The target was a Rap1a/Tai family immunity protein from Pseudomonas.

Target sequence: MKLALVVALTSLGMLGNVQAQAAGDGNELADQCRVYTALMNGVKLRDPMNKDNPLKGGFCLGEVQGAAELMNYIGSGVSKDMKWCSPETATSDDAVKATIEYMNKNPDVMHKSRINVIWLAMRDKWPCSESQ

Starting minibinder sequence: MKKKLTKKEKKELIKEHKEFSKESLKKLKELAKDVKSPEKPTEEFSEVLQKYLLHNGILYAILMKYG

The predicted pose of the binder on its target:
Amino acid sequence: MKLALVVALTSLGMLGNVQAQAAGDGNELADQCRVYTALMNGVKLRDPMNKDNPLKGGFCLGEVQGAAELMNYIGSGVSKDMKWCSPETATSDDAVKATIEYMNKNPDVMHKSRINVIWLAMRDKWPCSESQ
Amino acid sequence: MKKKLTKKEKKELIKEHKEFSKESLKKLKELAKDVKSPEKPTEEFSEVLQKYLLHNGILYAILMKYG
Repeated sequence: MKLALVVALTSLGMLGNVQAQAAGDGNELADQCRVYTALMNGVKLRDPMNKDNPLKGGFCLGEVQGAAELMNYIGSGVSKDMKWCSPETATSDDAVKATIEYMNKNPDVMHKSRINVIWLAMRDKWPCSESQ
Repeated sequence: MKKKLTKKEKKELIKEHKEFSKESLKKLKELAKDVKSPEKPTEEFSEVLQKYLLHNGILYAILMKYG
């Protein structure tokens, strides 16, 4: 439990400031999601101990899934600029793909925080209807 | 050879994550009321959100590599 989290941080080489590791931009997100895509497509990882560490894929999925959970939990209690409206059938894989597509189409967002990039990608993929 | 998590270890990780997520989501929902756009978050919203997303990232990283 608490030991498992500490062991994971140590064993995975995730030393340093946890806050700083979470503060990357779109370039770090794109690198993480590149590994996610390789894993989901069954592509053999060329450098699994470093450049293609499977941990990166999990970070991509976990951050995107976390944002989806938050939006669902918040419901209608945020400004319309914060909100997106994904269908119940949308999967976490759909959300990761949407985030990758957004970054590919919008290279000017790569300097933004990865959190901003995810949020913008979700709004772009699943805009809410205004005539509701 | 990869060292895999036991069924018990996975269960404990998921339970701890659910408890942390419940607390974080409650706080984030309250803090989100003061945020008009994702591009201009308050300092507190940003700080709590970063920790929450890092926790999610760590969990899914462990599950993807060792699950």

All structures were predicted, and every binding outcome was computed from them rather than measured.

## Round 1: M64F

Relative to the starting design, M64F was predicted to weaken the association with the target. In the binder's second helix, M64 had rested against target L39, G57 and G58. The phenylalanine kept these neighbours and also reached target Y36 and L61, while binder I58 lost touch with target L5. The contacts did not clearly explain the decline. The starting design remained the parent, the best design so far and the basis for the next change.

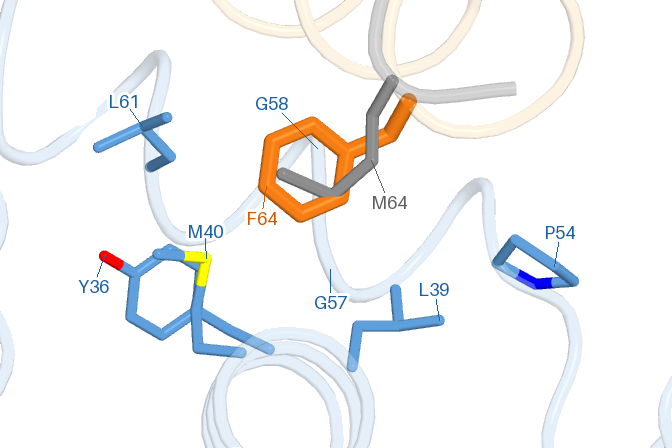
M64F beside target Y36, L39, G57, G58 and L61, with the old side chain in gray, the new one in orange and target residues in blue. Dashes in these pictures mark polar contacts in a single prediction; the description keeps to bonds found in a majority of the models.

## Round 2: L25Q, G57A and M64F

Checked in silico, L25Q, G57A and M64F together looked like an upgrade. In the first helix, Q25 lay against target L70 and Y73, as the leucine had. In the second, binder G57 had only grazed the target, whereas A57 settled against target F59 and E63. F64 added target Y36, M40 and L61 to the methionine's contacts. Alanine favors a helix more than glycine does and may have filled a small gap, but its contribution was not isolated. All three changes were carried forward.

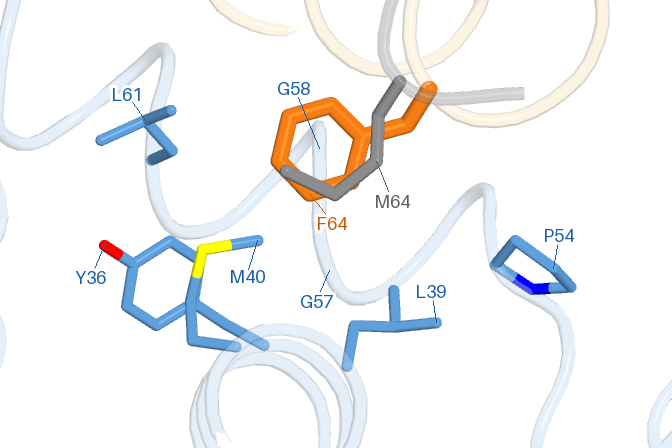
M64F among target Y36, L39, M40, G57, G58 and L61.

## Round 3: N56D

Given N56D, predicted binding to the target dropped. In the second helix, N56 had formed a hydrogen bond to the backbone of target G62. The aspartate bonded to the backbone of target G66 instead and brought its negative charge close to target E69. Binder A57 also lost contact with target E63, and binder Y60 lost its hydrogen bond to target Q65. Repulsion between the two acids may have been costly in this arrangement, and the parent was retained.

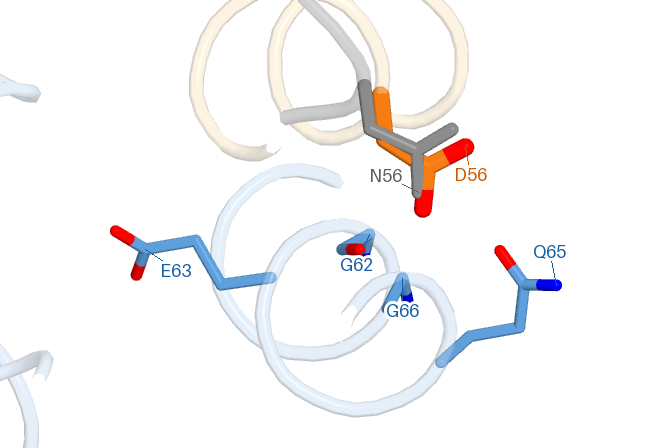
N56D beside target G62, E63, Q65 and G66.

## Round 4: K2R

With K2R in place, binding was expected to be comparable to the parent's. This loop residue near the binder's N terminus touched target L12 as either lysine or arginine, and the arginine added a hydrogen bond to the backbone of target S11. The exchange preserved the positive charge, and a bond from a presumably mobile chain end may have been worth little. The change was not kept.

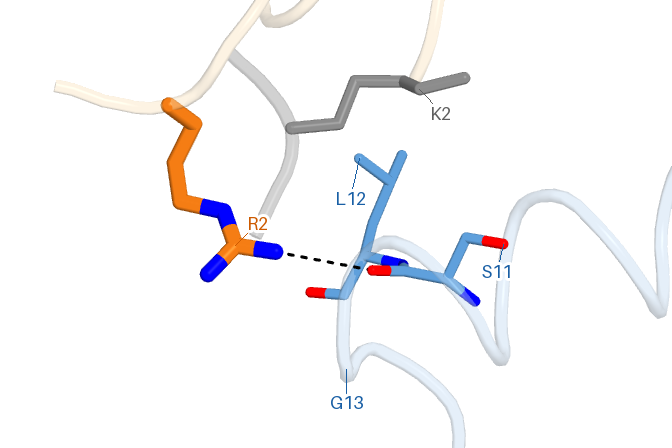
K2R near target S11, L12 and G13, with the old binder laid onto the new pose.

## Round 5: F45Y

The F45Y variant was predicted to bind the target more tightly than the parent. Both aromatic rings leaned on target M82 from the second helix, and the added hydroxyl showed no hydrogen bond to the target. The gains lay in the binder's connecting loop, where P38 met target D81 and E39 formed a salt bridge with target K112. The tyrosine may therefore have acted indirectly, by adjusting how that loop sat. This variant became the parent.

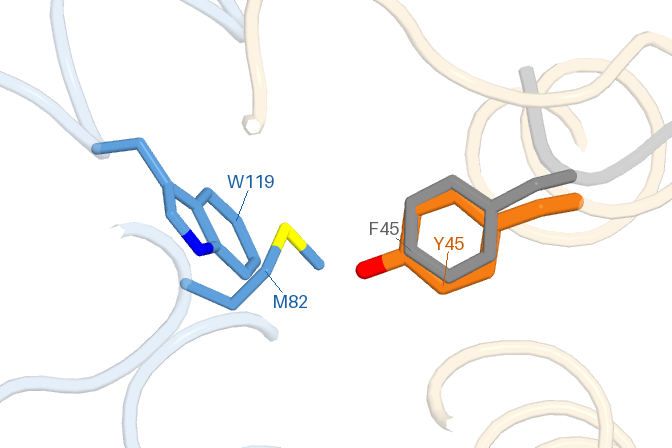
F45Y beside target M82 and W119.

## Round 6: S37K, Q50F and I58R

Compared with the parent, S37K, Q50F and I58R weakened the modelled association. In the loop, K37 rested on target D81, which the serine had only brushed. In the second helix, position 50 exchanged target I115 for A23, and R58 gave up the isoleucine's hold on target L5, L9 and V18. Binder L13 and E16 also lost contacts near the target's N terminus. A charged side chain facing a hydrophobic patch was a plausible cause, although it was not tested alone. None of the changes was kept.

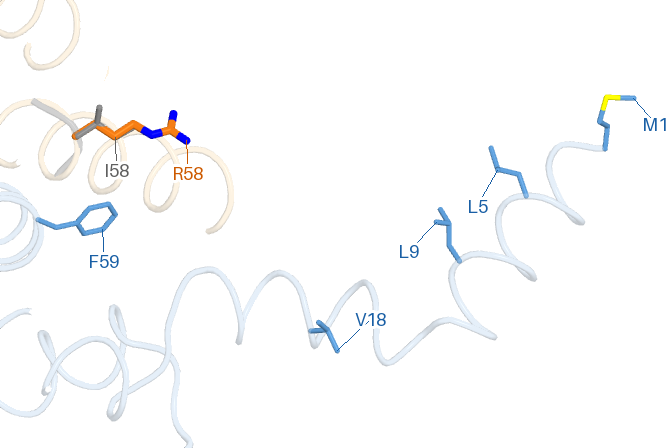
I58R with target M1, L5, L9, V18 and F59.

## Round 7: L13I, L28N and F64Y

In the computation, L13I, L28N and F64Y amounted to a large downgrade. In the parent's first helix, L13 had touched target A4, L5 and A8, and L28 had touched target L70. F64 had occupied the site around target Y36, L39 and L61. The variant could not be placed reliably on the target, so its contacts were unknown. Added polarity at positions 28 and 64 may have disturbed hydrophobic packing, but no single change could be blamed. The parent stood.

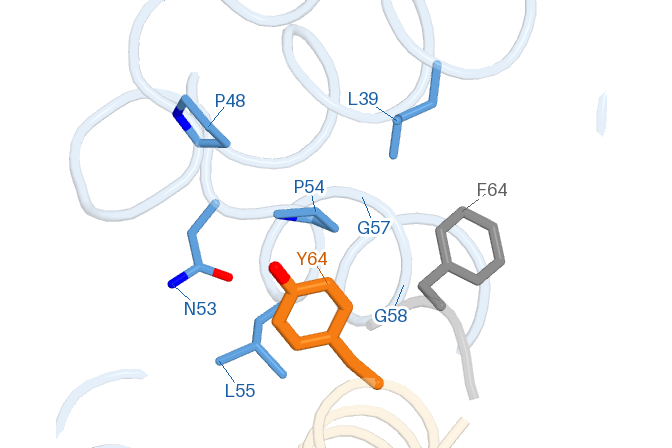
F64Y near target L39, P54, G57 and G58, with the variant laid onto the parent's pose.

## Round 8: F20P

Predicted binding fell with F20P. The phenylalanine had lain against target K2 from the first helix, whereas the proline made no lasting contact. Binder L13 lost target A4 and L5, and binder E16 lost target K2. Gains elsewhere, including a salt bridge from binder K18 to target E69, did not compensate. Proline lacks the amide hydrogen that helical bonding requires, so it may have distorted the helix as well as removing the ring. The change was discarded.

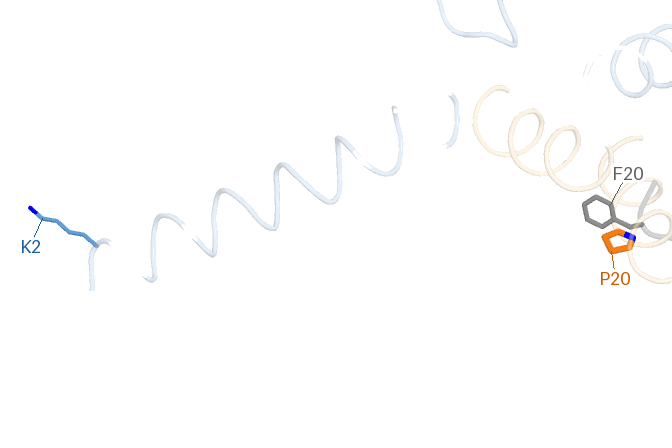
F20P beside target K2.

## Round 9: N56L

Once N56L was made, binding was expected to be far poorer. N56 had sat against target G62 and G66, while the leucine touched only G66. Farther away, binder L13 lost target A4, and binder E16 lost its hydrogen bonds to the backbone of target L3 and A4. Glycines leave the target's backbone exposed, which probably suited a compact polar side chain better than a hydrophobic one unable to form hydrogen bonds. The parent kept N56.

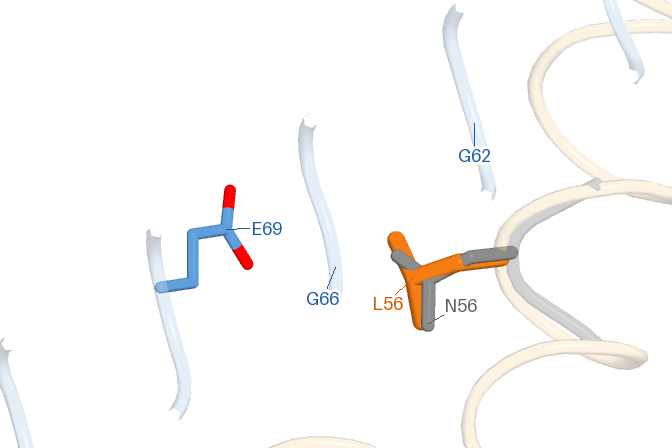
N56L with target G62, G66 and E69.

## Round 10: E12S, E16D, E39M and Y60W

The variant carrying E12S, E16D, E39M and Y60W was predicted to bind much less tightly than the parent, and in a different pose. In the first helix, E12 had grazed target A4 and E16 had bonded to the backbone of target L3 and A4, but neither shorter replacement held a contact. Binder M39 traded the salt bridge with target K112 for packing against target N116 and W119.

Binder Y60 had lain along target G58, L61 and G62 and hydrogen-bonded to Q65. The larger tryptophan lost that bond and reached target Y36 and L39, where binder F64 had sat. Its bulk may have encouraged the shift, though the changes could not be separated. All were dropped.

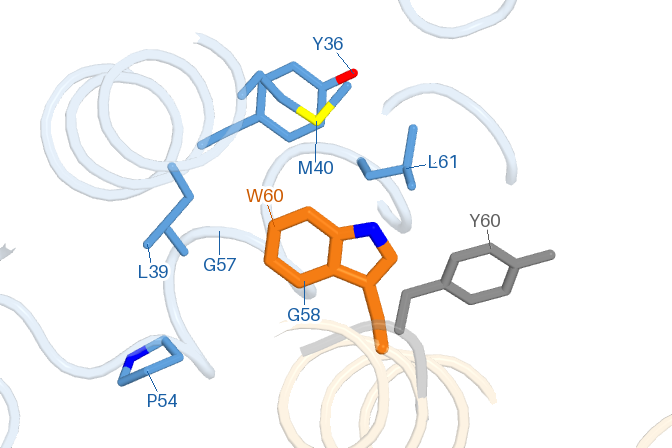
Y60W among target Y36, L39, G57, G58 and L61, with the old binder laid onto the new pose.

## Round 11: H17L, L54K and F64M

Relative to the parent, H17L, L54K and F64M weakened the predicted association. Binder L17 reached target L5, where the histidine had had no stable partner. K54 kept the leucine's contacts with target V18 and A22, but placed a charge beside these nonpolar residues. M64 retained the phenylalanine's neighbours except target G57. Despite some gains elsewhere, binder L13 lost target A4, and E16 lost its bonds to the target's backbone. The contacts singled out no one cause, and the parent was unchanged.

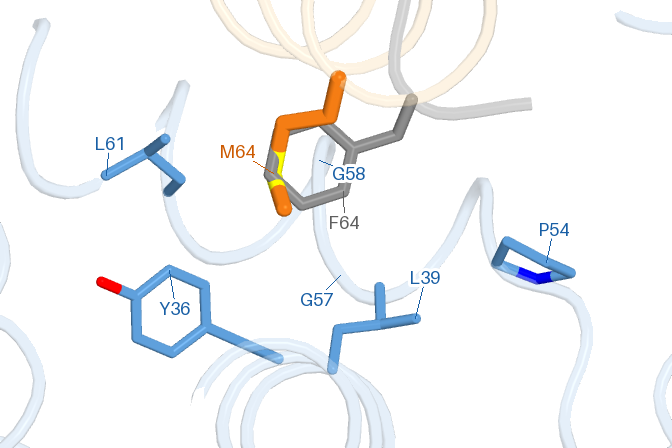
F64M beside target Y36, L39, G57, G58 and L61.

## Round 12: F64L

Assessed in silico, F64L made little difference. The leucine stayed against target L39 and G58 and picked up P54, but no longer reached Y36, G57 or L61. Binder A61 gained contact with target G58. This site apparently accepted a smaller hydrophobic side chain, so a broader footprint did not necessarily mean stronger predicted binding. The parent retained F64.

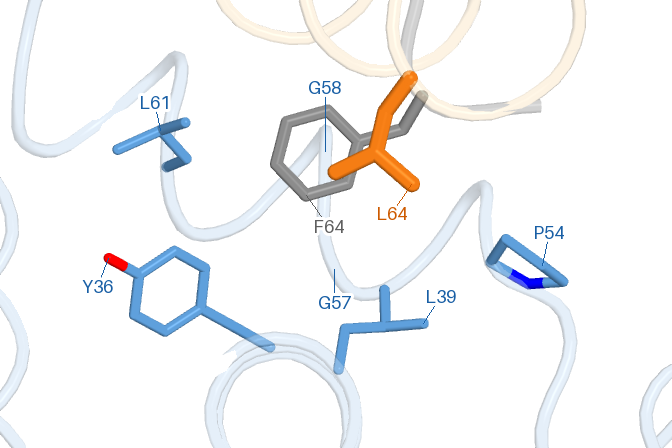
F64L beside target Y36, L39, P54, G58 and L61.

## Round 13: L53Y

Given L53Y, computed binding dropped sharply. From the middle of the second helix, L53 had nestled among target E63, G66, A67 and I115. No dependable pose emerged for the tyrosine variant, leaving no new contacts to compare. The leucine's surroundings suggested a close-fitting recess with little room for a longer, rigid ring or its hydroxyl. The change was not adopted.

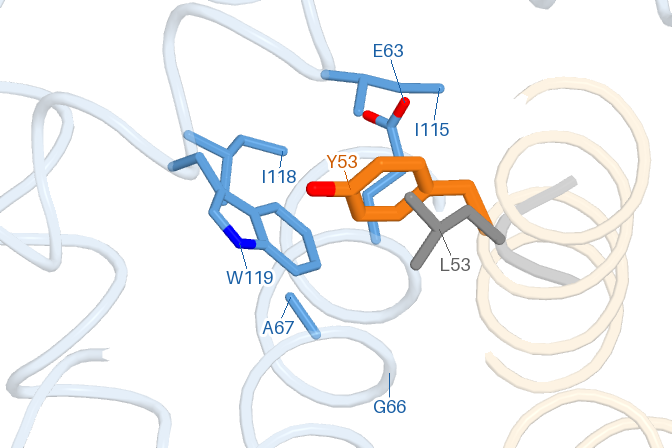
L53Y among target E63, G66, A67, I115 and W119, with the variant laid onto the parent's pose.

## Round 14: E16D, H17N, Q25I and N56D

With E16D, H17N, Q25I and N56D made together, binding was expected to be better. D16 only skimmed target K2 and A4, giving up the glutamate's backbone hydrogen bonds, and position 17 still had no steady partner. I25 lay against target L70 and Y73, a hydrophobic surface that plausibly suited it better than glutamine. Elsewhere, binder H55 gained target M1, while contacts from binder K29, P38 and L54 to target Y73, D81 and A22, respectively, disappeared.

D56 touched target G62 and bonded to the backbone of G66, this time without the close approach to target E69 seen in round 3. Since N56D alone had been unfavorable in an earlier parent, its cost may have been relieved or outweighed here. No change could be credited individually, and all four entered the new parent.

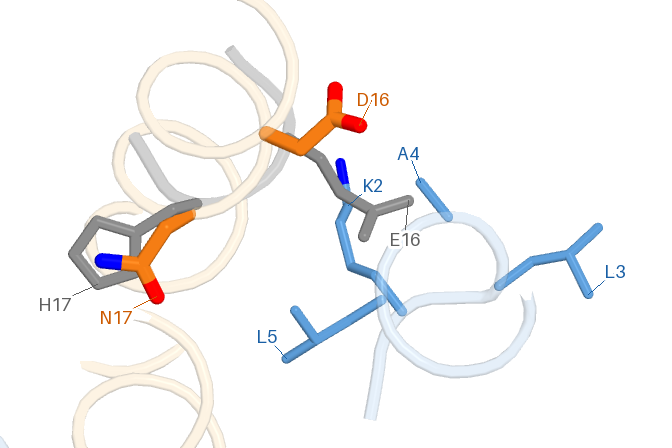
E16D and H17N near target K2, L3, A4 and L5.

## Round 15: K10L, I25E, K51R and L54A

The variant with K10L, I25E, K51R and L54A was modelled as binding far less tightly than the parent. Binder positions 10 and 51 had no lasting target contact before or after. E25 kept target Y73 but lost L70, and both it and binder D56 now lay near the negative charge of target E69. A54 lost the leucine's contact with target F59, while binder H55 and I58 both lost target L5. Repulsion and reduced hydrophobic packing may both have contributed. The changes were set aside.

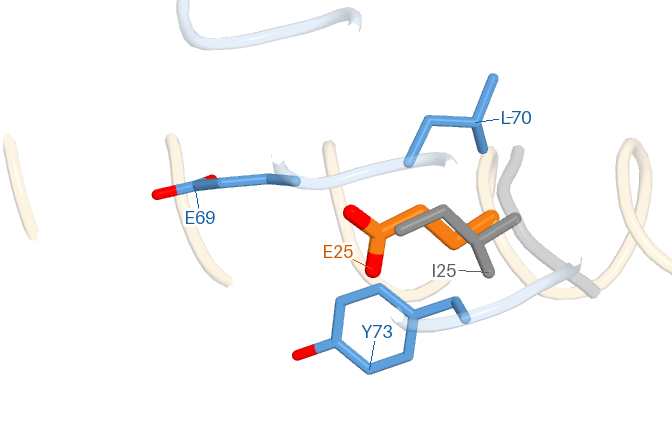
I25E beside target E69, L70 and Y73.

## Round 16: D16V, A57N and K65Y

Against the parent, D16V, A57N and K65Y greatly weakened the predicted association. Binder D16 had scarcely met the target, A57 had fitted against target F59 and E63, and K65 had rested on target P54 and L55. The variant's placement was too uncertain for contacts to be assigned. Asparagine may have crowded the small space at position 57, but the other changes could not be excluded. The parent was kept.

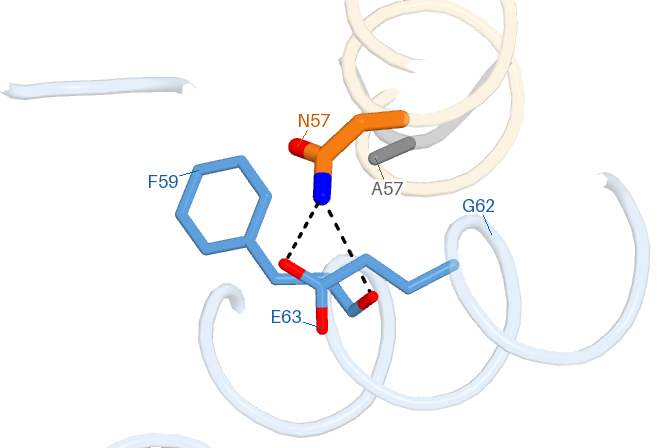
A57N with target F59, G62 and E63.

## Round 17: H55Q

Checked computationally, H55Q looked like a downgrade. From the second helix, H55 had packed against target M1, K2 and L5 and hydrogen-bonded to the backbone of target K2. The glutamine sustained none of these contacts. Because glutamine can also form hydrogen bonds, the loss suggested that the flat, rigid shape of the histidine ring mattered. H55 was retained.

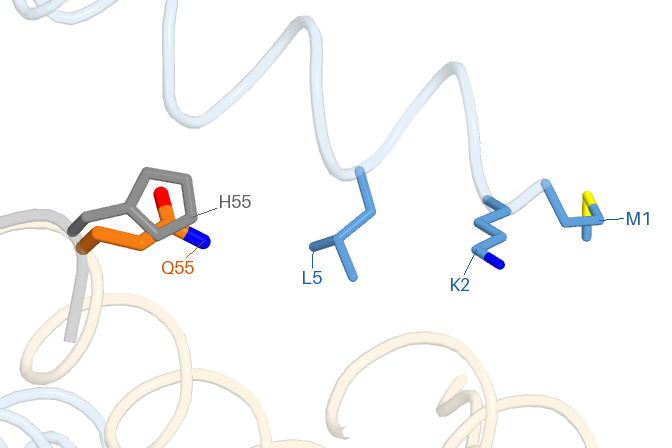
H55Q near target M1, K2 and L5.

## The resulting design

The best design was the one from round 14, which was predicted to bind far better than the starting design and had a confidently modelled interface. It differed from the start by E16D, H17N, L25I, F45Y, N56D, G57A and M64F.

Final sequence: MKKKLTKKEKKELIKDNKEFSKESIKKLKELAKDVKSPEKPTEEYSEVLQKYLLHDAILYAILFKYG

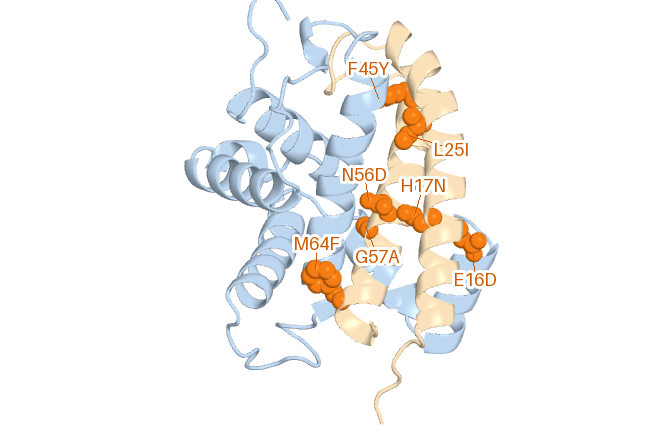
The whole final complex, with the target in pale blue, the binder in pale orange and the side chains that differ from the start as orange spheres.

The predictions favored a binder whose second helix fitted closely along the target's glycine-rich stretch at G58, G62 and G66. Binder Y52, L53, D56, A57 and Y60 formed this core, with leucine preferred to tyrosine at 53, a compact polar residue at 56 and probably a small one at 57. Around it, the favored designs had histidine at 55 against the target's N terminus, hydrophobic residues at 54 and 58, and tyrosine at 45 against target M82. Position 64 accepted phenylalanine or leucine about equally. From the first helix, hydrophobic I25 and L28 covered target L70 and F20 met target K2, while E39 in the loop paired with target K112.

The predictions argued against proline at binder position 20, glutamine at 55, leucine at 56 and extra bulk at 53. They suggested caution with acids that approached target E69, although aspartate at 56 was tolerated in the best design. Less certainly, because these changes came in groups, they disfavored charge at 25, 54 or 58, a polar residue at 28, and side chains larger than alanine at 57 or tyrosine at 60.